Designing a nanobody against a bacterial response regulator

The target is a response regulator from Pseudomonadota, possibly just one domain of the protein. The site spans helices and neighbouring β-strands.

Target sequence: VMTRVLIIEDEESYREATAFMLRKEGFEVNTAANGADGLEIYSHNGADIVLLDLMMPGLPGTEVCRQLRQRG

Starting nanobody: QVQLVESGGGSVQAGGSLRLSCAASGYTLSNFIIGWFRQAPGKEREGVAALSTRSGSTYYADSVKGRFTVSLDNAKNTVYLQMNSLKPEDTALYYCAALSLFGGGGIEIKGFQYWGQGTQVTVSA

The two are predicted to dock like this:
């Protein structure tokens, strides 16, 4: 049973590097480039840890955080 | 509270070498991912290299593989980035950052929480 991580990050290089390292540490990792996609993945797959960039364009990171806490 | 201080930046000619240091204080780096990132003016931030202090696993961006090496000195609580065969396109402000691998029950929302202030690397043709 692997700890599930969801990375919500718009910067591709940052997102890819972080996902790679966490997978090597034994985490199950899903990624999203924006908050809306992140929330969709969370709804279907869940997560134990969410790595969230609060400065993302579109849906504000603070609103993503609020919705995640309501659903969790 | 972890504090990170980068050092070792400077100016070199293409083909030269530099070693960057990321010294941590406040806590021992024992369960972290330490990442090196860089940003040149007008460019997107780029992940360069990373090391897990838990497992020793490493990551290198394709653009630096074979030229850069990340390592940990536990006694000095310092992560190094050895940069060889430097190219003008390596010119950037380099940052180290730490992501804690600690976790608990329930959802945790976090990110790379601790960042250094950066050290400039300039490579002349």
């Amino acid at each position: 049973v692997m700890t599930r991580v969801l990375i919500i990050e718009d910067e591709e290089s940052y997102r890819e590097a972080t996902a790679f390292m966490l997978r090597k540490e034994g985490f199950e990792v899903n990624t999203a480039a924006n908050g809306a996609d992140g929330l969709e993945i969370y709804s279907h797959n869940g997560a134990d840890i969410v790595l969230l960039d609060l400065m993302m364009p579109g849906l504000p990171g603070t609103e993503v955080c609020r919705q995640l806490r309501q659903r969790g | 509270q972890v504090q990170l201080v980068e050092s070792g930046g400077g100016s070199v000619q293409a083909g030269g070498s530099l070693r960057l240091s990321c010294a941590a204080s406040g806590y021992t780096l024992s369960n972290f991912i330490i990442g090196w990132f860089r940003q040149a003016p007008g460019k997107e931030r780029e992940g360069v290299a990373a090391l897990s202090t838990r497992s020793g696993s490493t990551y290198y961006a394709d653009s630096v593989k074979g030229r850069f090496t990340v390592s940990l000195d536990n006694a000095k609580n310092t992560v190094y980035l050895q940069m060889n065969s430097l190219k003008p396109e390596d010119t950037a402000l380099y940052y180290c950052a730490a992501l804690s691998l600690f976790g608990g029950g329930g959802i945790e929302i976090k990110g790379f929480q601790y960042w250094g202030q950066g050290t400039q690397v300039t490579v002349s043709a």

Each chain is numbered sequentially, without an antibody numbering scheme. All structures and binding outcomes here are computed, and none is measured.

Initially, the binder's CDR1 and CDR2 meet the target helix carrying M21 and E25, its framework covers target Y14, and CDR3 pairs with the strand around target V50. Each trial mutates the incumbent, the best design so far. Mutations always name binder residues.

1. Problem: Does Y59→E in CDR2 gain or lose affinity? Solution: It is predicted to lose a great deal. Binder Y59 rests on target A17, F20 and M21, whereas the glutamate variant has no reliable pose. A charged side chain probably suits this nonpolar patch poorly. The incumbent stays.

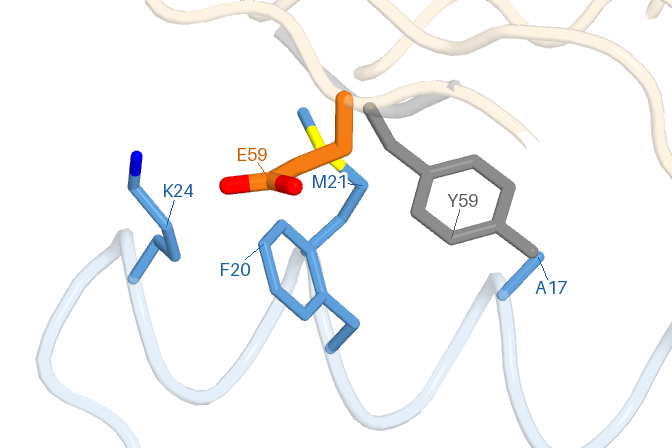
Y59→E beside target A17, F20, M21 and K24, with the old side chain gray, the new one orange and the target blue. Only one of the repeated predictions is pictured each time, with dashes for its possible hydrogen bonds; the discussion ignores those that don't recur across predictions.

2. Problem: Should A50→L + R54→H + I109→L, in CDR2 and CDR3, go into affinity maturation? Solution: Yes; predicted binding improves, and this becomes the incumbent. Binder L50 reaches target A17 as well as M21. H54 hydrogen-bonds to target E25 without arginine's salt bridge. CDR3 shifts along the strand: L109 meets target L54, I107 takes over the patch I109 held, and G106 pairs with target D48 and V50. No single mutation can claim the gain.

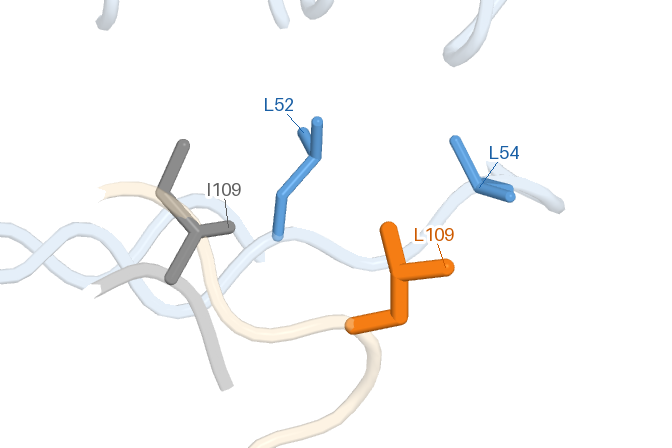
I109→L beside target L52 and L54.

3. Problem: Would I107→Y in CDR3 hurt how the binder sticks? Solution: No, little effect is predicted. Isoleucine nestles against target L52, C65, L68 and R69, while tyrosine only grazes that area. A new salt bridge from binder E108 to target R69 may compensate. The incumbent keeps isoleucine.

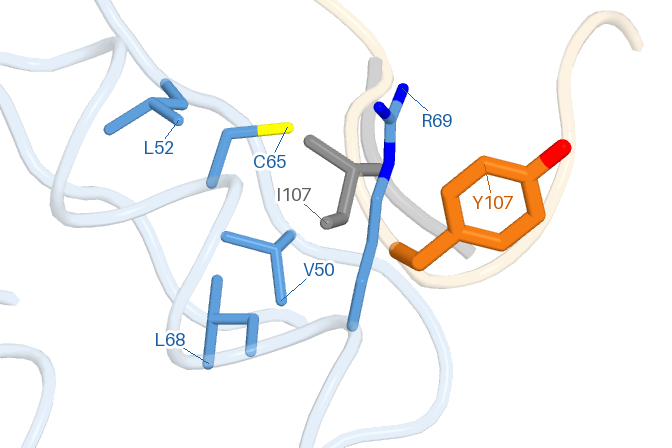
I107→Y among target V50, L52, C65, L68 and R69.

4. Problem: With L101→R + E108→R in CDR3, is the binder stronger or weaker? Solution: Stronger, by prediction, and both are carried forward. Position 101 leaves target E25 and finds no lasting partner. R108 keeps glutamate's backbone bonds to target V50 and L52. Binder F102 newly settles against target L22, F27 and I49, and this nonpolar burial may explain the gain.

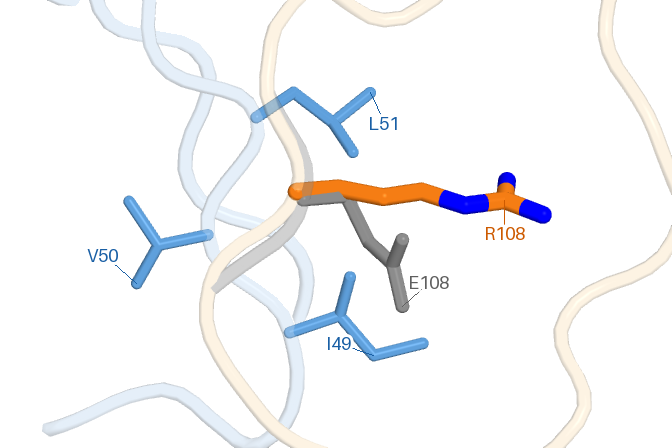
E108→R beside target I49, V50 and L51.

5. Problem: Does S55→R in CDR2 + G111→Y in CDR3 gain or lose affinity? Solution: It loses predicted affinity, so the incumbent stands. R55 bonds to the backbone of target E25, serine's former partner. Y111 bonds to target E9 and contacts T18, L51 and L52, but backbone bonds from binder positions 111 and 112 to target Y14 disappear. The ring may be too bulky, though R55 could also be responsible.

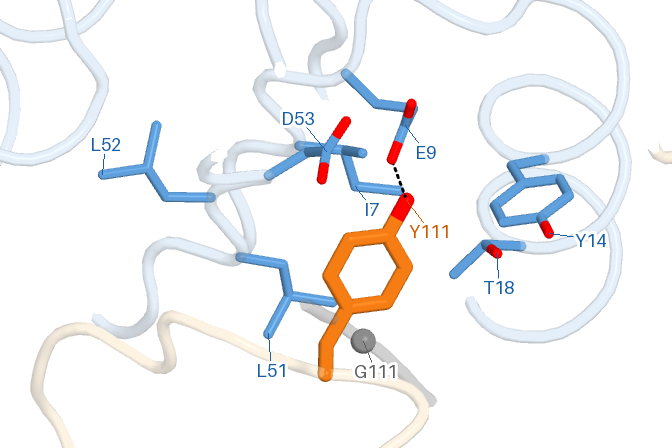
G111→Y among target E9, Y14, T18, L51 and L52.

6. Problem: Should L99→H + L109→V in CDR3 go into affinity maturation? Solution: No; they badly undermine predicted binding. In the incumbent, L99 just brushes target T18 and L109 leans on target L54. The variant cannot be placed with confidence, so whether the more polar histidine or the shorter valine is responsible remains open.

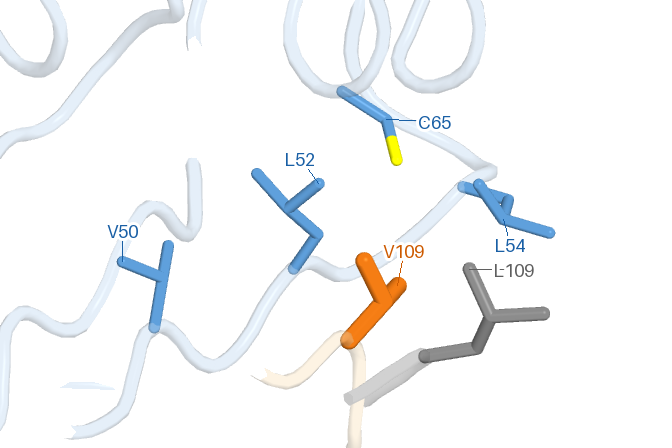
L109→V near target V50, L52, L54 and C65.

7. Problem: Would S57→F in CDR2 + G106→A in CDR3 hurt binding? Solution: Yes, severe harm is predicted, and both are dropped. Binder S57 lies against target K24, and G106 pairs with the target's strand. No dependable pose remains. Phenylalanine may crowd the helix, or the loop may need glycine's flexibility.

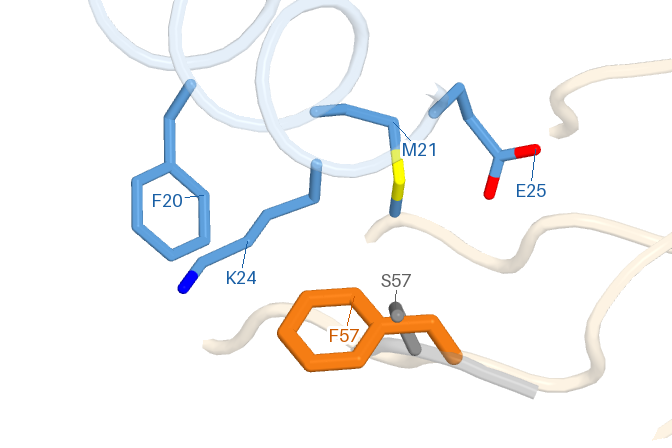
S57→F near target F20, M21, K24 and E25.

8. Problem: With L109→R in CDR3, is the binder stronger or weaker? Solution: Neither; predicted binding is comparable, so leucine stays. Arginine still touches target L54, plausibly through its aliphatic stem. Its charge approaches the likewise positive target R69, and binder I107 loses contact with that residue, at little apparent cost.

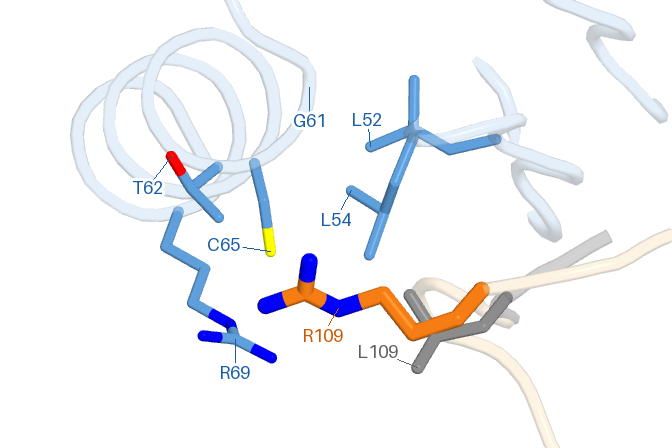
L109→R near target L52, L54, C65 and R69.

9. Problem: Does F32→Y in CDR1 + S52→M in CDR2 gain or lose affinity? Solution: It loses heavily in the prediction, and the incumbent remains. Binder F32 contacts target L22 and E25, while S52 hydrogen-bonds to E25. The variant's placement is uncertain. Methionine cannot replace serine's hydroxyl, and tyrosine adds one near a nonpolar surface; either might matter.

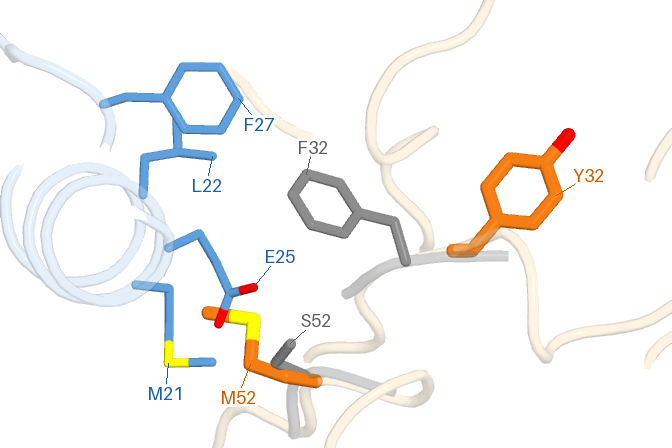
F32→Y + S52→M near target M21, L22, E25 and F27.

10. Problem: Should H54→R + R108→E + K110→L, in CDR2 and CDR3, go into affinity maturation? Solution: No; predicted binding falls sharply. R54 regains its salt bridge with target E25, and E108 and L110 preserve the strand pairing, though binder G111 loses its bond to target Y14. These contacts hardly explain the drop. Removing positive charge from CDR3 near target D48 and D53 might contribute.

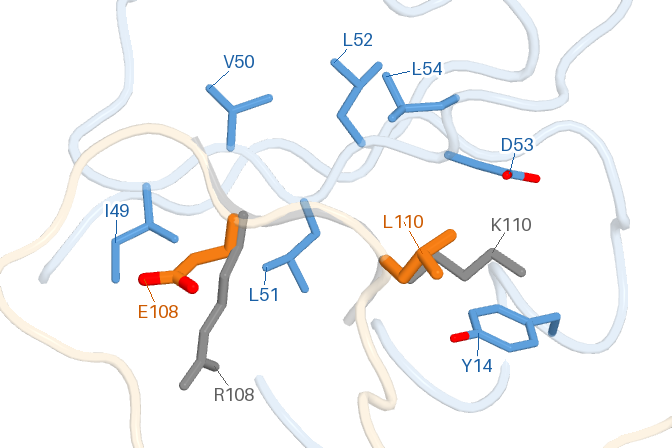
R108→E + K110→L along target I49, V50, L51, L52 and D53.

11. Problem: Would R108→V + L109→I + G111→R in CDR3 hurt binding? Solution: Yes, they are predicted to hurt greatly, and none is kept. I109 adds contacts with target L52 and C65, and R111 forms salt bridges with target E9, E11 and D53. However, position 108 loses its backbone bonds to target V50 and L52. The salt bridges seemingly cannot offset the disrupted pairing.

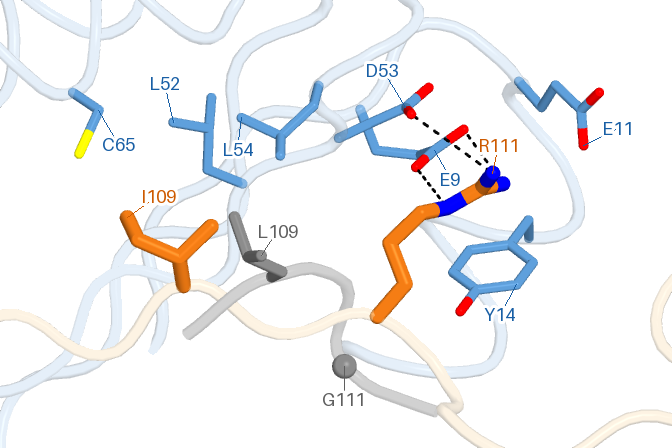
L109→I + G111→R among target E9, E11, L52, D53, L54 and C65.

12. Problem: With I33→F in CDR1 + F112→L in CDR3, is the binder stronger or weaker? Solution: Much weaker, as modelled, so the incumbent holds. Binder I33 sits on target M21, and F112 covers target Y14 and T18. No convincing pose emerges for the variant. Both substitutions remain hydrophobic, which suggests that shape matters at one or both positions.

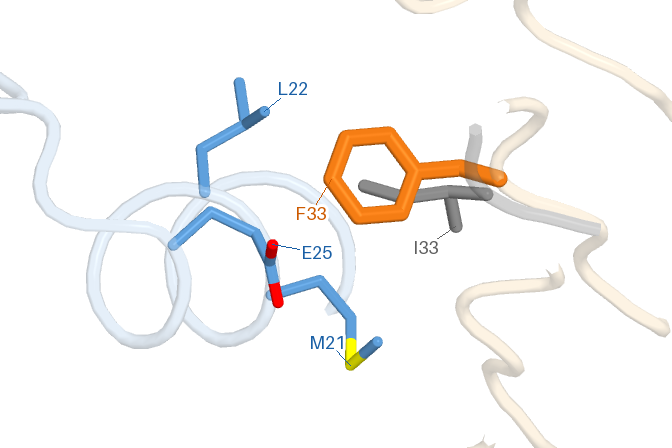
I33→F near target M21, L22 and E25.

13. Problem: Does L50→A + R108→N + G111→R, in CDR2 and CDR3, gain or lose affinity? Solution: A large loss is predicted, and all are discarded. The incumbent's L50 covers target A17 and M21, R108 pairs with the strand, and G111 bonds to target Y14. The variant's pose is unresolved. Reduced packing at 50 or crowding at 111 could contribute, as could the lost charge at 108.

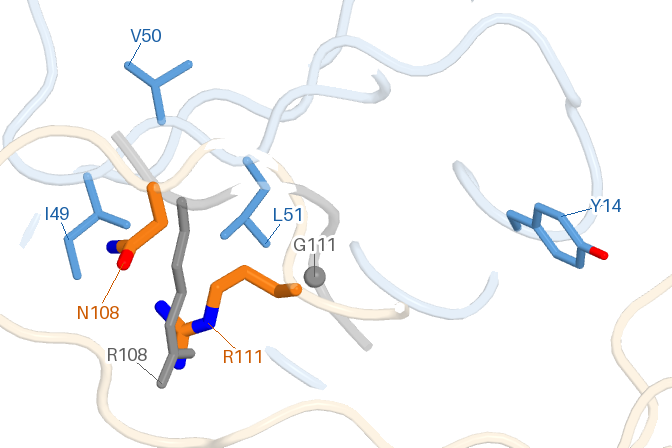
R108→N + G111→R near target Y14, I49, V50 and L51.

14. Problem: Should G111→V in CDR3 go into affinity maturation? Solution: Yes; it boosts predicted binding and becomes the incumbent. Glycine offers only a backbone bond to target Y14, whereas valine fits against target I7, Y14, T18 and L51. A compact nonpolar side chain apparently fills this space while leaving the strand pairing intact.

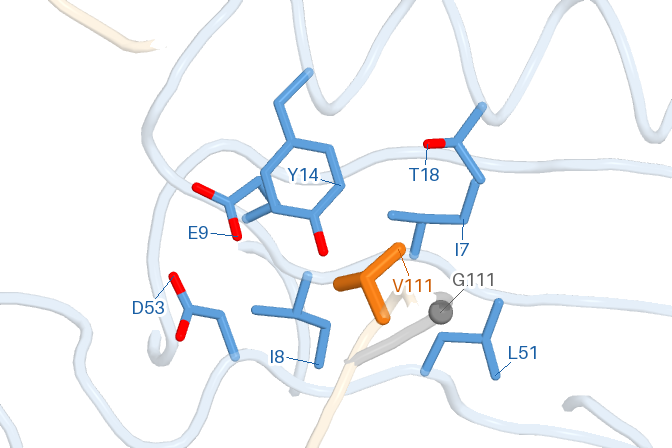
G111→V among target I7, Y14, T18 and L51.

15. Problem: Would K110→L + V111→R in CDR3 hurt binding? Solution: Yes, considerably, according to the prediction, so the incumbent stays. L110 touches target L51 but loses the backbone bond to target L52. R111 trades valine's packing for a salt bridge with target D53, and binder I107 slips off target L52 and C65. The loop seems less well seated.

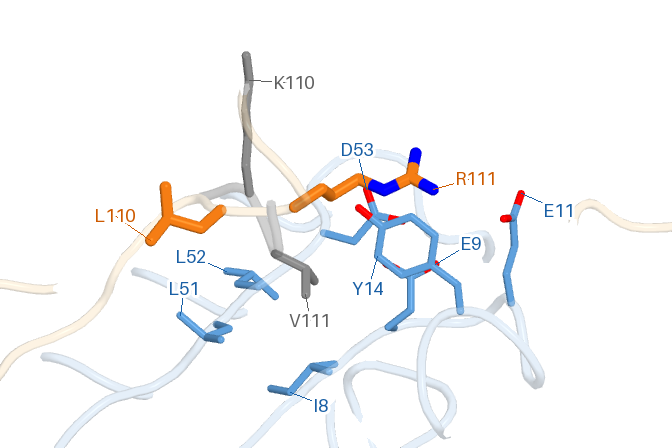
K110→L + V111→R near target Y14, L51, L52 and D53.

16. Problem: With S55→V + L99→R + F102→Y, in CDR2 and CDR3, is the binder stronger or weaker? Solution: Far weaker in the model, and none is adopted. Binder S55 bonds to target E25, L99 skims target T18 and L51, and F102 lies among target L22, F27, I49 and L51. The variant yields no trustworthy pose. Losing a hydroxyl at E25 or adding polar groups to the hydrophobic groove could each be costly.

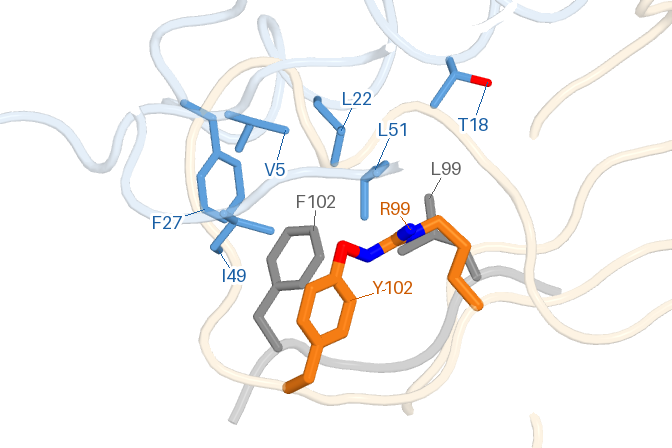
L99→R + F102→Y near target T18, L22, F27, I49 and L51.

The best design comes from trial 14 and carries A50→L + R54→H + L101→R + E108→R + I109→L + G111→V. It is predicted to bind far better than the starting nanobody, with a confidently modelled interface.

Final sequence: QVQLVESGGGSVQAGGSLRLSCAASGYTLSNFIIGWFRQAPGKEREGVALLSTHSGSTYYADSVKGRFTVSLDNAKNTVYLQMNSLKPEDTALYYCAALSRFGGGGIRLKVFQYWGQGTQVTVSA

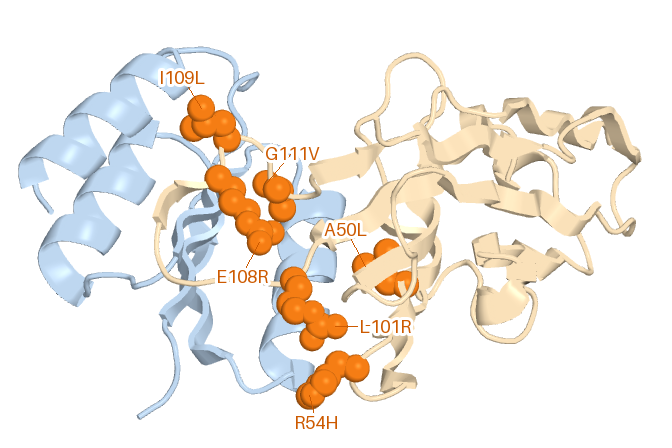
The final complex, with the target pale blue, the binder pale orange and the mutated side chains as orange spheres.

For this target, the predictions favor a CDR3 that pairs with the strand through the backbones of binder G106, R108 and K110, flanked by nonpolar packing from F102, I107 and V111. Single mutations support a compact hydrophobic residue at 111 and tyrosine over glutamate at 59. Position 107 tolerates tyrosine, and 109 tolerates arginine.

The favored design also covers target M21 with binder I33, L50 and Y59, and target Y14 with the aromatic F37, F112 and W115. Binder S52, H54 and S55 offer hydrogen bonds to target E25, while framework R45 meets the acidic target E9, E11 and D53.

The predictions argue against placing charge on the nonpolar helix face or trading strand pairing for salt bridges. They also disfavor tyrosine or arginine at 111, although those are tested only alongside other mutations.